Side-chain changes in a nanobody against a Sphingobacterium lipocalin-like protein

The starting design is a 118-residue nanobody (VHH) modelled against a lipocalin-like protein from Sphingobacterium, or possibly one domain of it. Nothing here has been made or assayed; all structures and binding effects are predictions.

Target: MITQLQKQYGGTWIDRKTTRCLQITFDNDQFVTIIDWTRKYQSREHGDVYKAYIKKDTLVMPEDKDHHAPYSEITIENNKLIYRTKSTGIQKISIWDKQVFSRK

Starting binder: EVQLQASGGGLVQPGGSLRLSCAASGIYVGYKVMSWYRQAPGKQREVVATIFTDGDTIYQDSVEGRFTISRDMAKNTVYLQMNSLKPEDTAVYFCNAFSLRSTTDDYWGQGTQVTVSS

Structure prediction before any mutation:
Amino acid sequence: MITQLQKQYGGTWIDRKTTRCLQITFDNDQFVTIIDWTRKYQSREHGDVYKAYIKKDTLVMPEDKDHHAPYSEITIENNKLIYRTKSTGIQKISIWDKQVFSRK
Amino acid sequence: EVQLQASGGGLVQPGGSLRLSCAASGIYVGYKVMSWYRQAPGKQREVVATIFTDGDTIYQDSVEGRFTISRDMAKNTVYLQMNSLKPEDTAVYFCNAFSLRSTTDDYWGQGTQVTVSS
């Protein structure tokens, strides 16, 4: 199970429009590490490093009010990595921001 | 200084129960992702159970239904209730605290030995 998810998610992904890159590495059967940088502005070594947990076939980053970080999910759909972030705006409308990545 | 003190290990017969405790100081368990890991001789350390800041839990497949992770915010302590213990549960168990959004605060406790044997 974990080996199949590693094949699906593992490695480096890019949104070529923004040059945002995600490198995903599996730590164990519950957590992954994500290195997140924008190639146009920074190197991988200076990117943000954070973790997600594995919930079935989805990588989940729960809302973290202490770090002002919204809930996010990462899935794979049609060989694309889909990064969805839930809006935490003042409006009562729950909105998903979506960013699509291809394998690099 | 952050300290995680794991205790409650011991020798138990198959089918028995143990409750592990992880008393924390220098952090609040409610602000961290708290996990129990285990390591059997000759094997890699593996995550067993995790409780998130919102109280959601996840478990390794082999322990789901038998083990329960919980926390007591007033005592700043995390627990692992281990029921229906099997010989394959024999390992050193470690308490871990970290944050998904910041990887600089990754803390480990000393291990406590659990031995399941006739």

Numbering runs sequentially along each chain, not by an antibody scheme. The binder lies across target strands and their neighbouring loops. Its Val33 (CDR1), Thr50 and Phe52 (CDR2), and Phe98 and Leu100 (CDR3) gather around target Phe31. Binder Thr50 hydrogen-bonds to target Gln30, which also meets framework Val47 and CDR2 Ile58. The backbone of binder Leu100 pairs with that of target Lys51, and binder Arg101 reaches toward target Met61, Asp64, His67 and Ala69. All changes are made in the binder, and each mutant is compared with the baseline, the best design so far.

1. The L100E/S102K substitutions greatly reduce predicted affinity for the target. In the baseline, CDR3 Leu100 rests against target Phe31, Lys51 and Pro62, and Ser102 against target His67. The mutant has no reliable pose from which to read new contacts. Burying a carboxylate in leucine's largely nonpolar surroundings is a plausible cost, though the two changes are not separated here. Neither is kept.

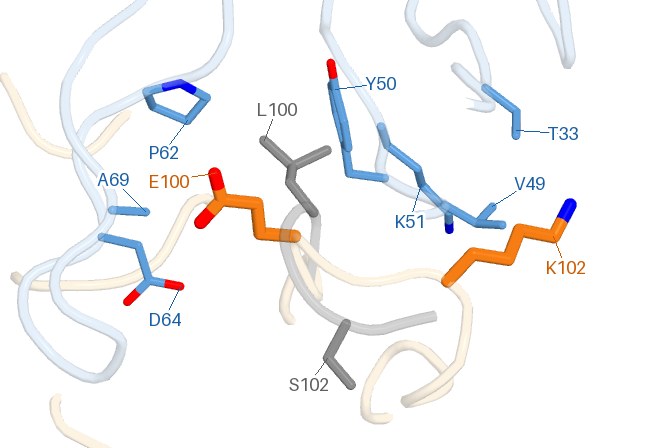
L100E/S102K near target Tyr50, Lys51, Pro62 and Asp64, with old side chains in gray, new ones in orange and target residues in blue. Here and below, any dashes link polar atoms that lie close in one sampled model; the text follows the consensus of the predictions, so the two can differ.

2. What F52W/L100S does, in the prediction, is leave binding about as it was. Trp52 keeps the old phenylalanine's contacts with target Phe31 and Tyr53 and adds target Ala52 and Pro62. Ser100 retains the backbone hydrogen bond to target Lys51 but gives up leucine's packing, and binder Arg101 loses its bond to the target Met61 backbone. The larger ring may make up for the smaller serine. The baseline stays.

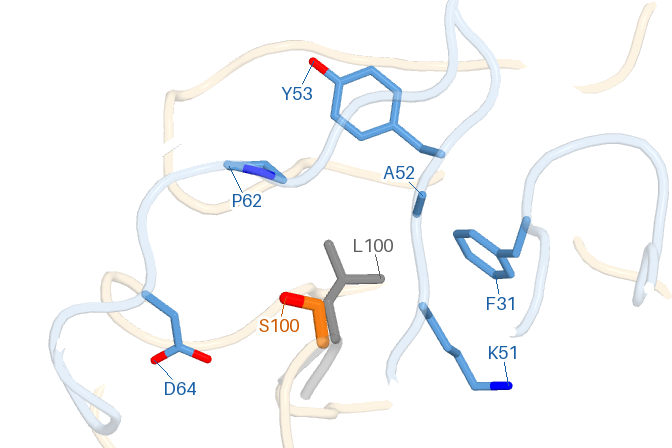
L100S among target Phe31, Lys51, Tyr53 and Pro62.

3. Incorporating S35Y/T50N is expected to cut affinity sharply. Binder Ser35 only grazes target Phe31, while Thr50 lies against that ring and hydrogen-bonds to target Gln30. The mutant cannot be placed with confidence. Tyrosine may be too large for the space at 35, or asparagine may fail to reproduce threonine's mix of a hydroxyl and a methyl group. Both changes are dropped.

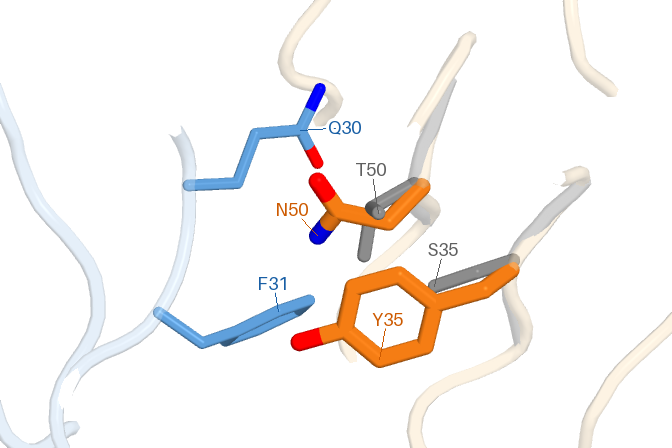
S35Y/T50N laid onto the baseline pose, beside target Gln30 and Phe31.

4. For F52Y, predicted binding to the target is lower. Binder Phe52 sits against target Phe31 and Tyr53, and with tyrosine there the model finds no dependable pose. The only addition is a hydroxyl, which perhaps lacks room or a hydrogen-bond partner at the tip of the ring. Phe52 stays in the baseline.

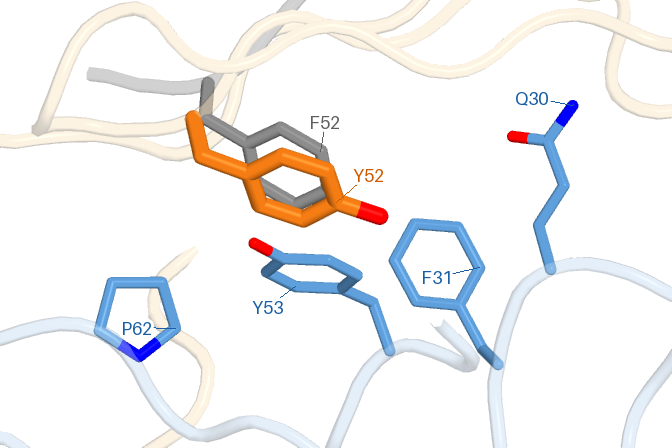
F52Y beside target Gln30, Phe31, Tyr53 and Pro62.

5. In terms of predicted binding, R101W/D105E makes the binder superior to the baseline. Arg101 hydrogen-bonds to the backbone of target Met61, Pro62 and Pro70. Trp101 gives up those bonds, keeps the packing on target Met61, Asp64, His67 and Ala69, and adds Tyr50. Glu105 brushes target His67, where Asp105 has no lasting contact, and binder Asp56 gains a hydrogen bond to target Tyr53. A broad, rigid ring may suit this patch better than a flexible charged chain. The pair becomes the baseline.

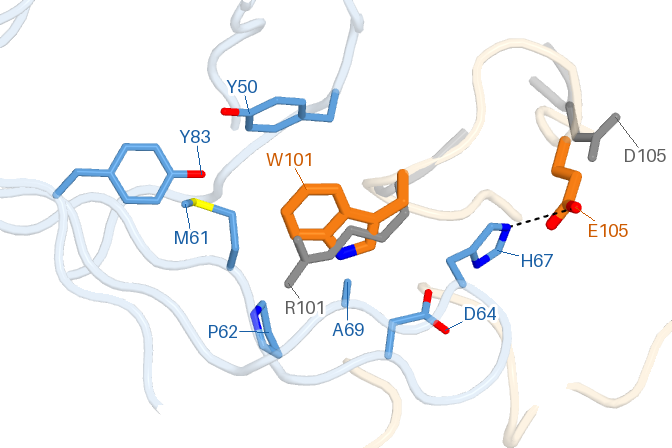
R101W/D105E with target Tyr50, Met61, Asp64, His67 and Ala69.

6. In the model, S102K renders the binder no more or less sticky toward the target. Lys102 lies against target His67, which serine now scarcely reaches, and binder Thr103 picks up target Tyr50 and Lys51. These additions bring no clear benefit, so Ser102 stays. Lysine's tolerance here suggests that L100E was the damaging change in mutant 1, although the baseline differs.

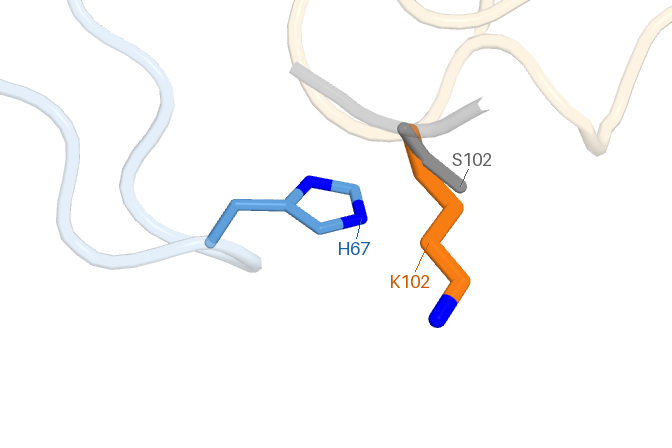
S102K next to target His67.

7. The F52W/Y59L substitutions reduce predicted affinity. Trp52 again extends its packing to target Ala52 and Pro62, while CDR2 position 59 only skims target Gln30 as either residue. Binder Val48, Asp54 and Asp56 gain contacts, but Leu100 loses target Phe31 and Trp101 loses target Met61. Tryptophan may crowd CDR3 when position 100 is leucine rather than serine, though a cost from Y59L cannot be excluded. Neither change is kept.

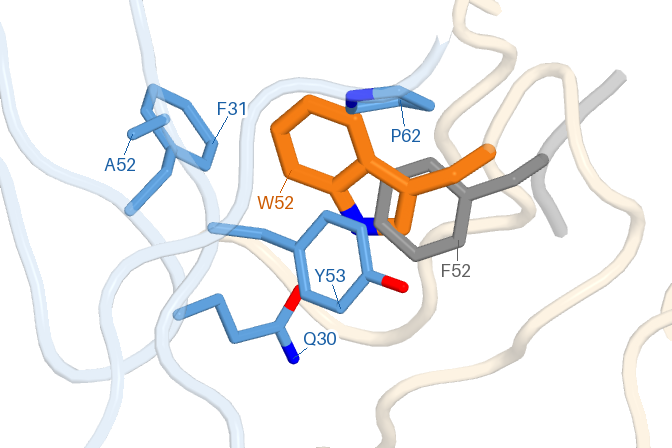
F52W with target Phe31, Ala52, Tyr53 and Pro62.

8. What F52A does, according to the prediction, is boost binding. Ala52 keeps the contact with target Tyr53 and leaves target Phe31, which binder Val33 now packs against. Binder Leu100 shifts from target Phe31 and Pro62 to Met61. Removing the ring may let the neighbouring side chains settle more comfortably, so direct contact by position 52 seems to matter less than overall fit. Ala52 joins the baseline.

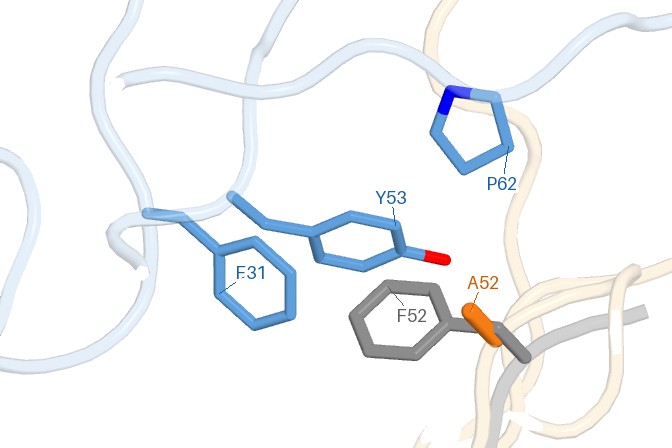
F52A near target Phe31, Tyr53 and Pro62.

9. Incorporating Y59R/E105D is not expected to alter affinity appreciably. Arg59, like tyrosine, stays at the fringe of target Gln30. Glu105 hydrogen-bonds to target His67 in the current baseline, and the shorter aspartate makes no steady contact. That bond appears to be worth little, unless Arg59 offsets its loss. The baseline is unchanged.

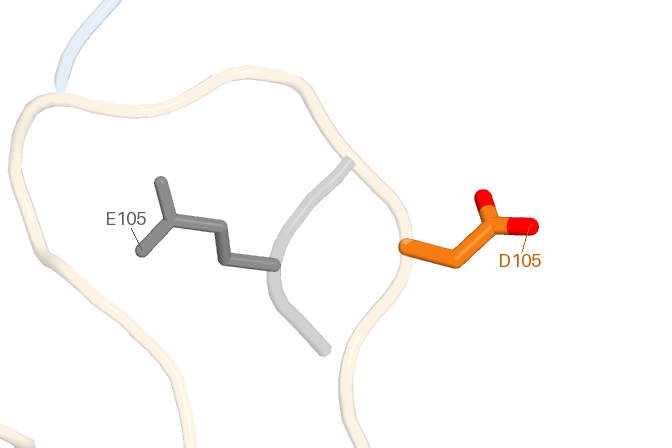
E105D, with the old binder laid onto the new pose and no target residue near enough to draw.

10. For I58L, predicted binding is steady. Leucine at this CDR2 position lies against target Gln30 and Tyr53 just as isoleucine does. The two side chains have the same size and nonpolar character, and this surface apparently accepts either branching pattern. Ile58 stays in the baseline.

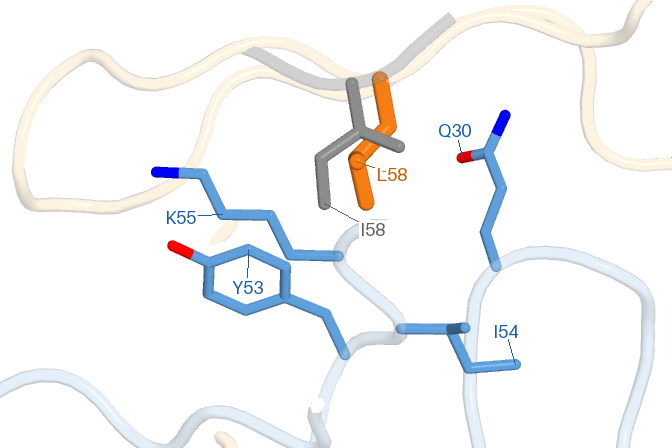
I58L beside target Gln30, Tyr53, Ile54 and Lys55.

11. In terms of predicted binding, W101R/E105D leaves the binder inferior to the baseline. Arg101 recovers hydrogen bonds to the backbone of target Met61 and Pro70 but loses target Tyr50, and Asp105 loses the bond to target His67. Binder Leu100 trades target Met61 for Ala52 and Pro62, and binder Tyr31 gains target Asp66. Because E105D is tolerated in mutant 9, losing tryptophan is the likelier cause. Trp101 and Glu105 remain.

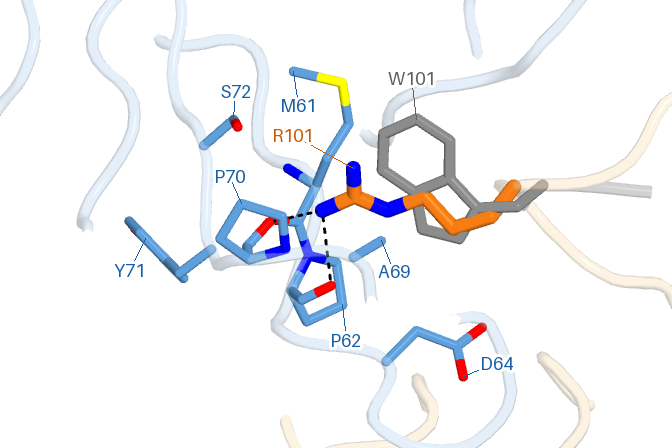
W101R with target Met61, Pro62, Asp64, Ala69 and Pro70.

12. In the model, V33T/I58L renders the binder stickier toward the target. Thr33 packs against target Phe31 as valine does, and Leu58 keeps target Gln30 and Tyr53. Since I58L alone is neutral on this same baseline, the gain points to V33T, although the unchanged contacts do not explain it. Threonine preserves valine's shape while offering a hydroxyl to nearby polar groups. Both changes are carried forward.

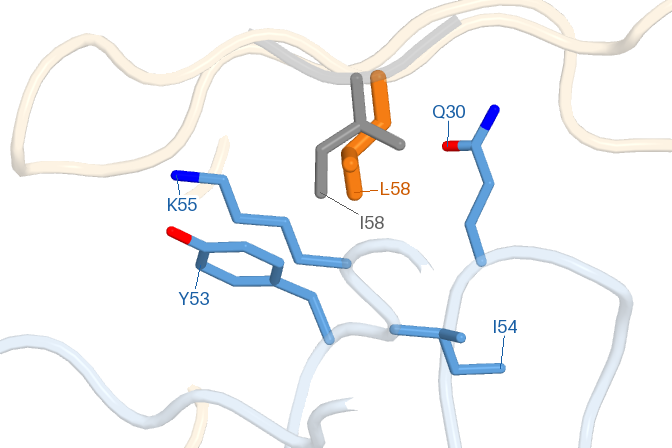
I58L against target Gln30 and Tyr53, with Ile54 and Lys55 nearby.

13. The Y31N/D106N substitutions enhance predicted affinity. CDR1 Tyr31 makes only glancing contact with target Asp66, whereas Asn31 hydrogen-bonds to it, an amide being a good donor for a carboxylate. CDR3 position 106 has no stable target contact before or after. The new bond is the visible explanation, but removing a negative charge at 106 could also contribute. The pair enters the baseline.

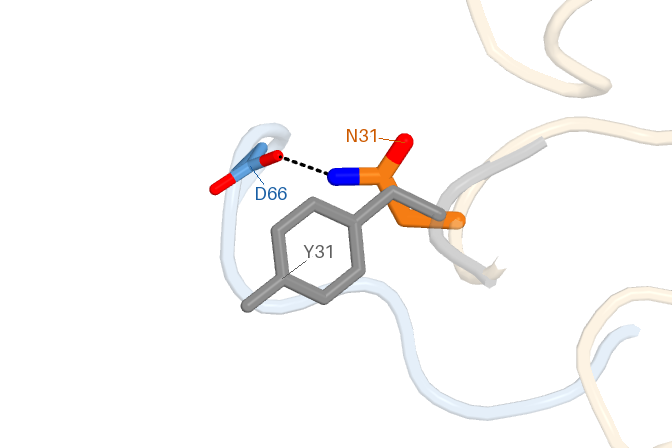
Y31N next to target Asp66.

14. What D54I/Y59N does is reduce predicted binding severely. In the present baseline, CDR2 Asp54 forms a salt bridge with target Lys55 and rests against target Pro62, while Tyr59 hardly meets target Gln30. No trustworthy pose emerges for the mutant. Isoleucine cannot pair with the lysine's charge, which makes position 54 the stronger suspect. Both changes are discarded.

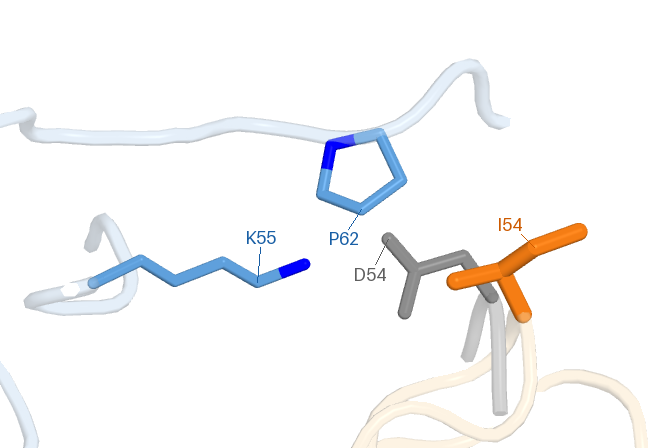
D54I laid onto the baseline pose, near target Lys55 and Pro62.

15. Incorporating L100Q is expected to lower affinity greatly. Leu100 now packs against target Lys51, Tyr53 and Met61. Glutamine keeps the Lys51 contacts and adds hydrogen bonds to the backbone of target Lys51 and Val60, but leaves Tyr53 and Met61. Binder Thr33 and Thr53 also lose their hydrogen bonds to target Tyr53, which engages binder Asp54 and Asp56 instead. The new polar contacts seem a poor exchange for nonpolar packing and the earlier arrangement around Tyr53. Leu100 stays.

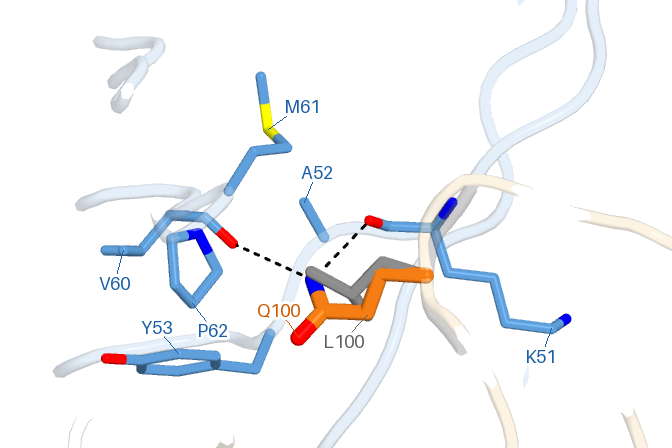
L100Q among target Lys51, Tyr53, Val60 and Met61.

16. For T50S/L58H, predicted binding is far lower. Ser50 keeps the hydrogen bond to target Gln30 but, lacking threonine's methyl group, no longer packs against target Phe31. His58 retains leucine's contacts and adds hydrogen bonds to target Gln30 and the Ile54 backbone. Meanwhile, the backbone bonds from binder Val48 to target Gln30 and from binder Thr53 to target Tyr53 disappear, as does the salt bridge from binder Asp54 to target Lys55. Either change could be unsettling CDR2, and neither is kept.

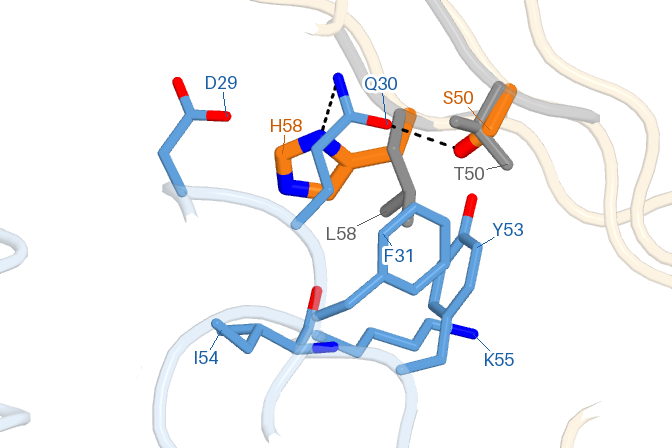
T50S/L58H with target Gln30, Phe31, Tyr53, Ile54 and Lys55.

17. In terms of predicted binding, D54T/L100D makes the binder far inferior to the baseline, and its pose is uncertain. Thr54 lacks the charge that pairs with target Lys55. Asp100 would put a carboxylate where leucine lies against target Tyr53, Met61 and Lys51. Each is a plausible liability, and their shares cannot be separated. The baseline stands.

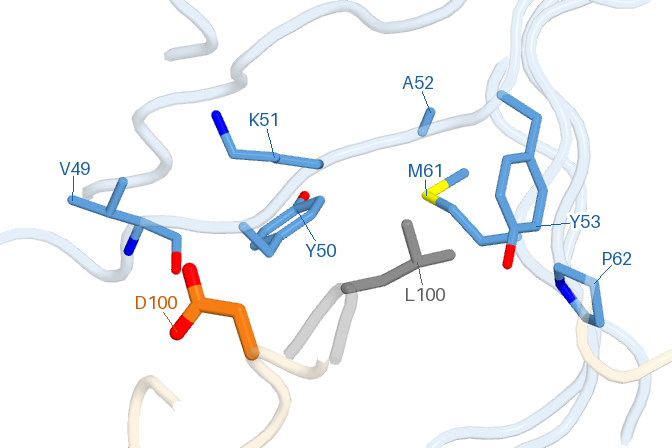
L100D laid onto the baseline pose, near target Lys51, Tyr53, Met61 and Pro62.

18. In the model, D54N renders the binder much less sticky toward the target, and no convincing pose remains. Asparagine is close to aspartate in size and shape but cannot form the salt bridge with target Lys55. This single change suggests that the charge itself matters, consistent with the isoleucine and threonine mutants. Asp54 is retained.

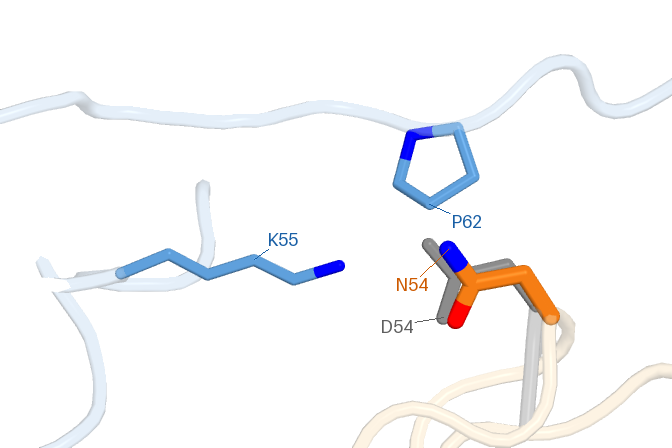
D54N laid onto the baseline pose, beside target Lys55 and Pro62.

The best design overall is mutant 13, which differs from the start by Y31N/V33T/F52A/I58L/R101W/D105E/D106N. Its interface is modelled with confidence, and its predicted binding is far better than that of the starting design.

Final binder: EVQLQASGGGLVQPGGSLRLSCAASGIYVGNKTMSWYRQAPGKQREVVATIATDGDTLYQDSVEGRFTISRDMAKNTVYLQMNSLKPEDTAVYFCNAFSLWSTTENYWGQGTQVTVSS

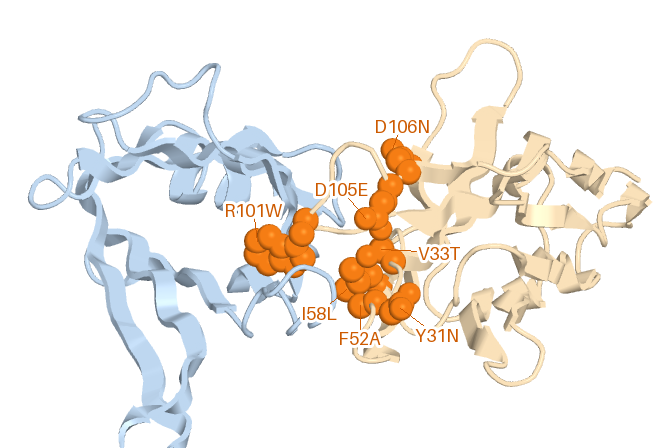
The final complex, with the target in pale blue, the binder in pale orange and side chains that differ from the start as orange spheres.

Against this target, the predictions favor a close-fitting, mostly nonpolar centre around target Phe31, Lys51, Tyr53 and Met61. Binder Phe98 covers Phe31 and Lys51, while Leu100 combines side-chain packing with a backbone bond to Lys51. Binder position 52 does best as alanine, and position 33 as threonine, which in the final model meets target Phe31 and hydrogen-bonds to Tyr53. At 101, a broad aromatic ring spanning target Tyr50, Met61 and the His67 loop is preferred to arginine.

Around that centre, the predictions favor specific polar partners. Binder Asp54 needs its negative charge opposite target Lys55, where Asp56 also forms a salt bridge. Thr50 supplies a hydroxyl for target Gln30 and a methyl for Phe31, and Asn31 offers an amide to target Asp66, though neither is tested alone. Position 58 accepts leucine or isoleucine, and 102 and 105 appear more forgiving.

The predictions argue against a neutral residue at 54, tyrosine at 52, and glutamine or an acid at 100, where serine is tolerated in combination with Trp52. They also disfavor both pairs that replace Thr50. Extra hydrogen bonds alone are a poor guide, since mutants 11, 15 and 16 all add some and are still predicted to bind less well.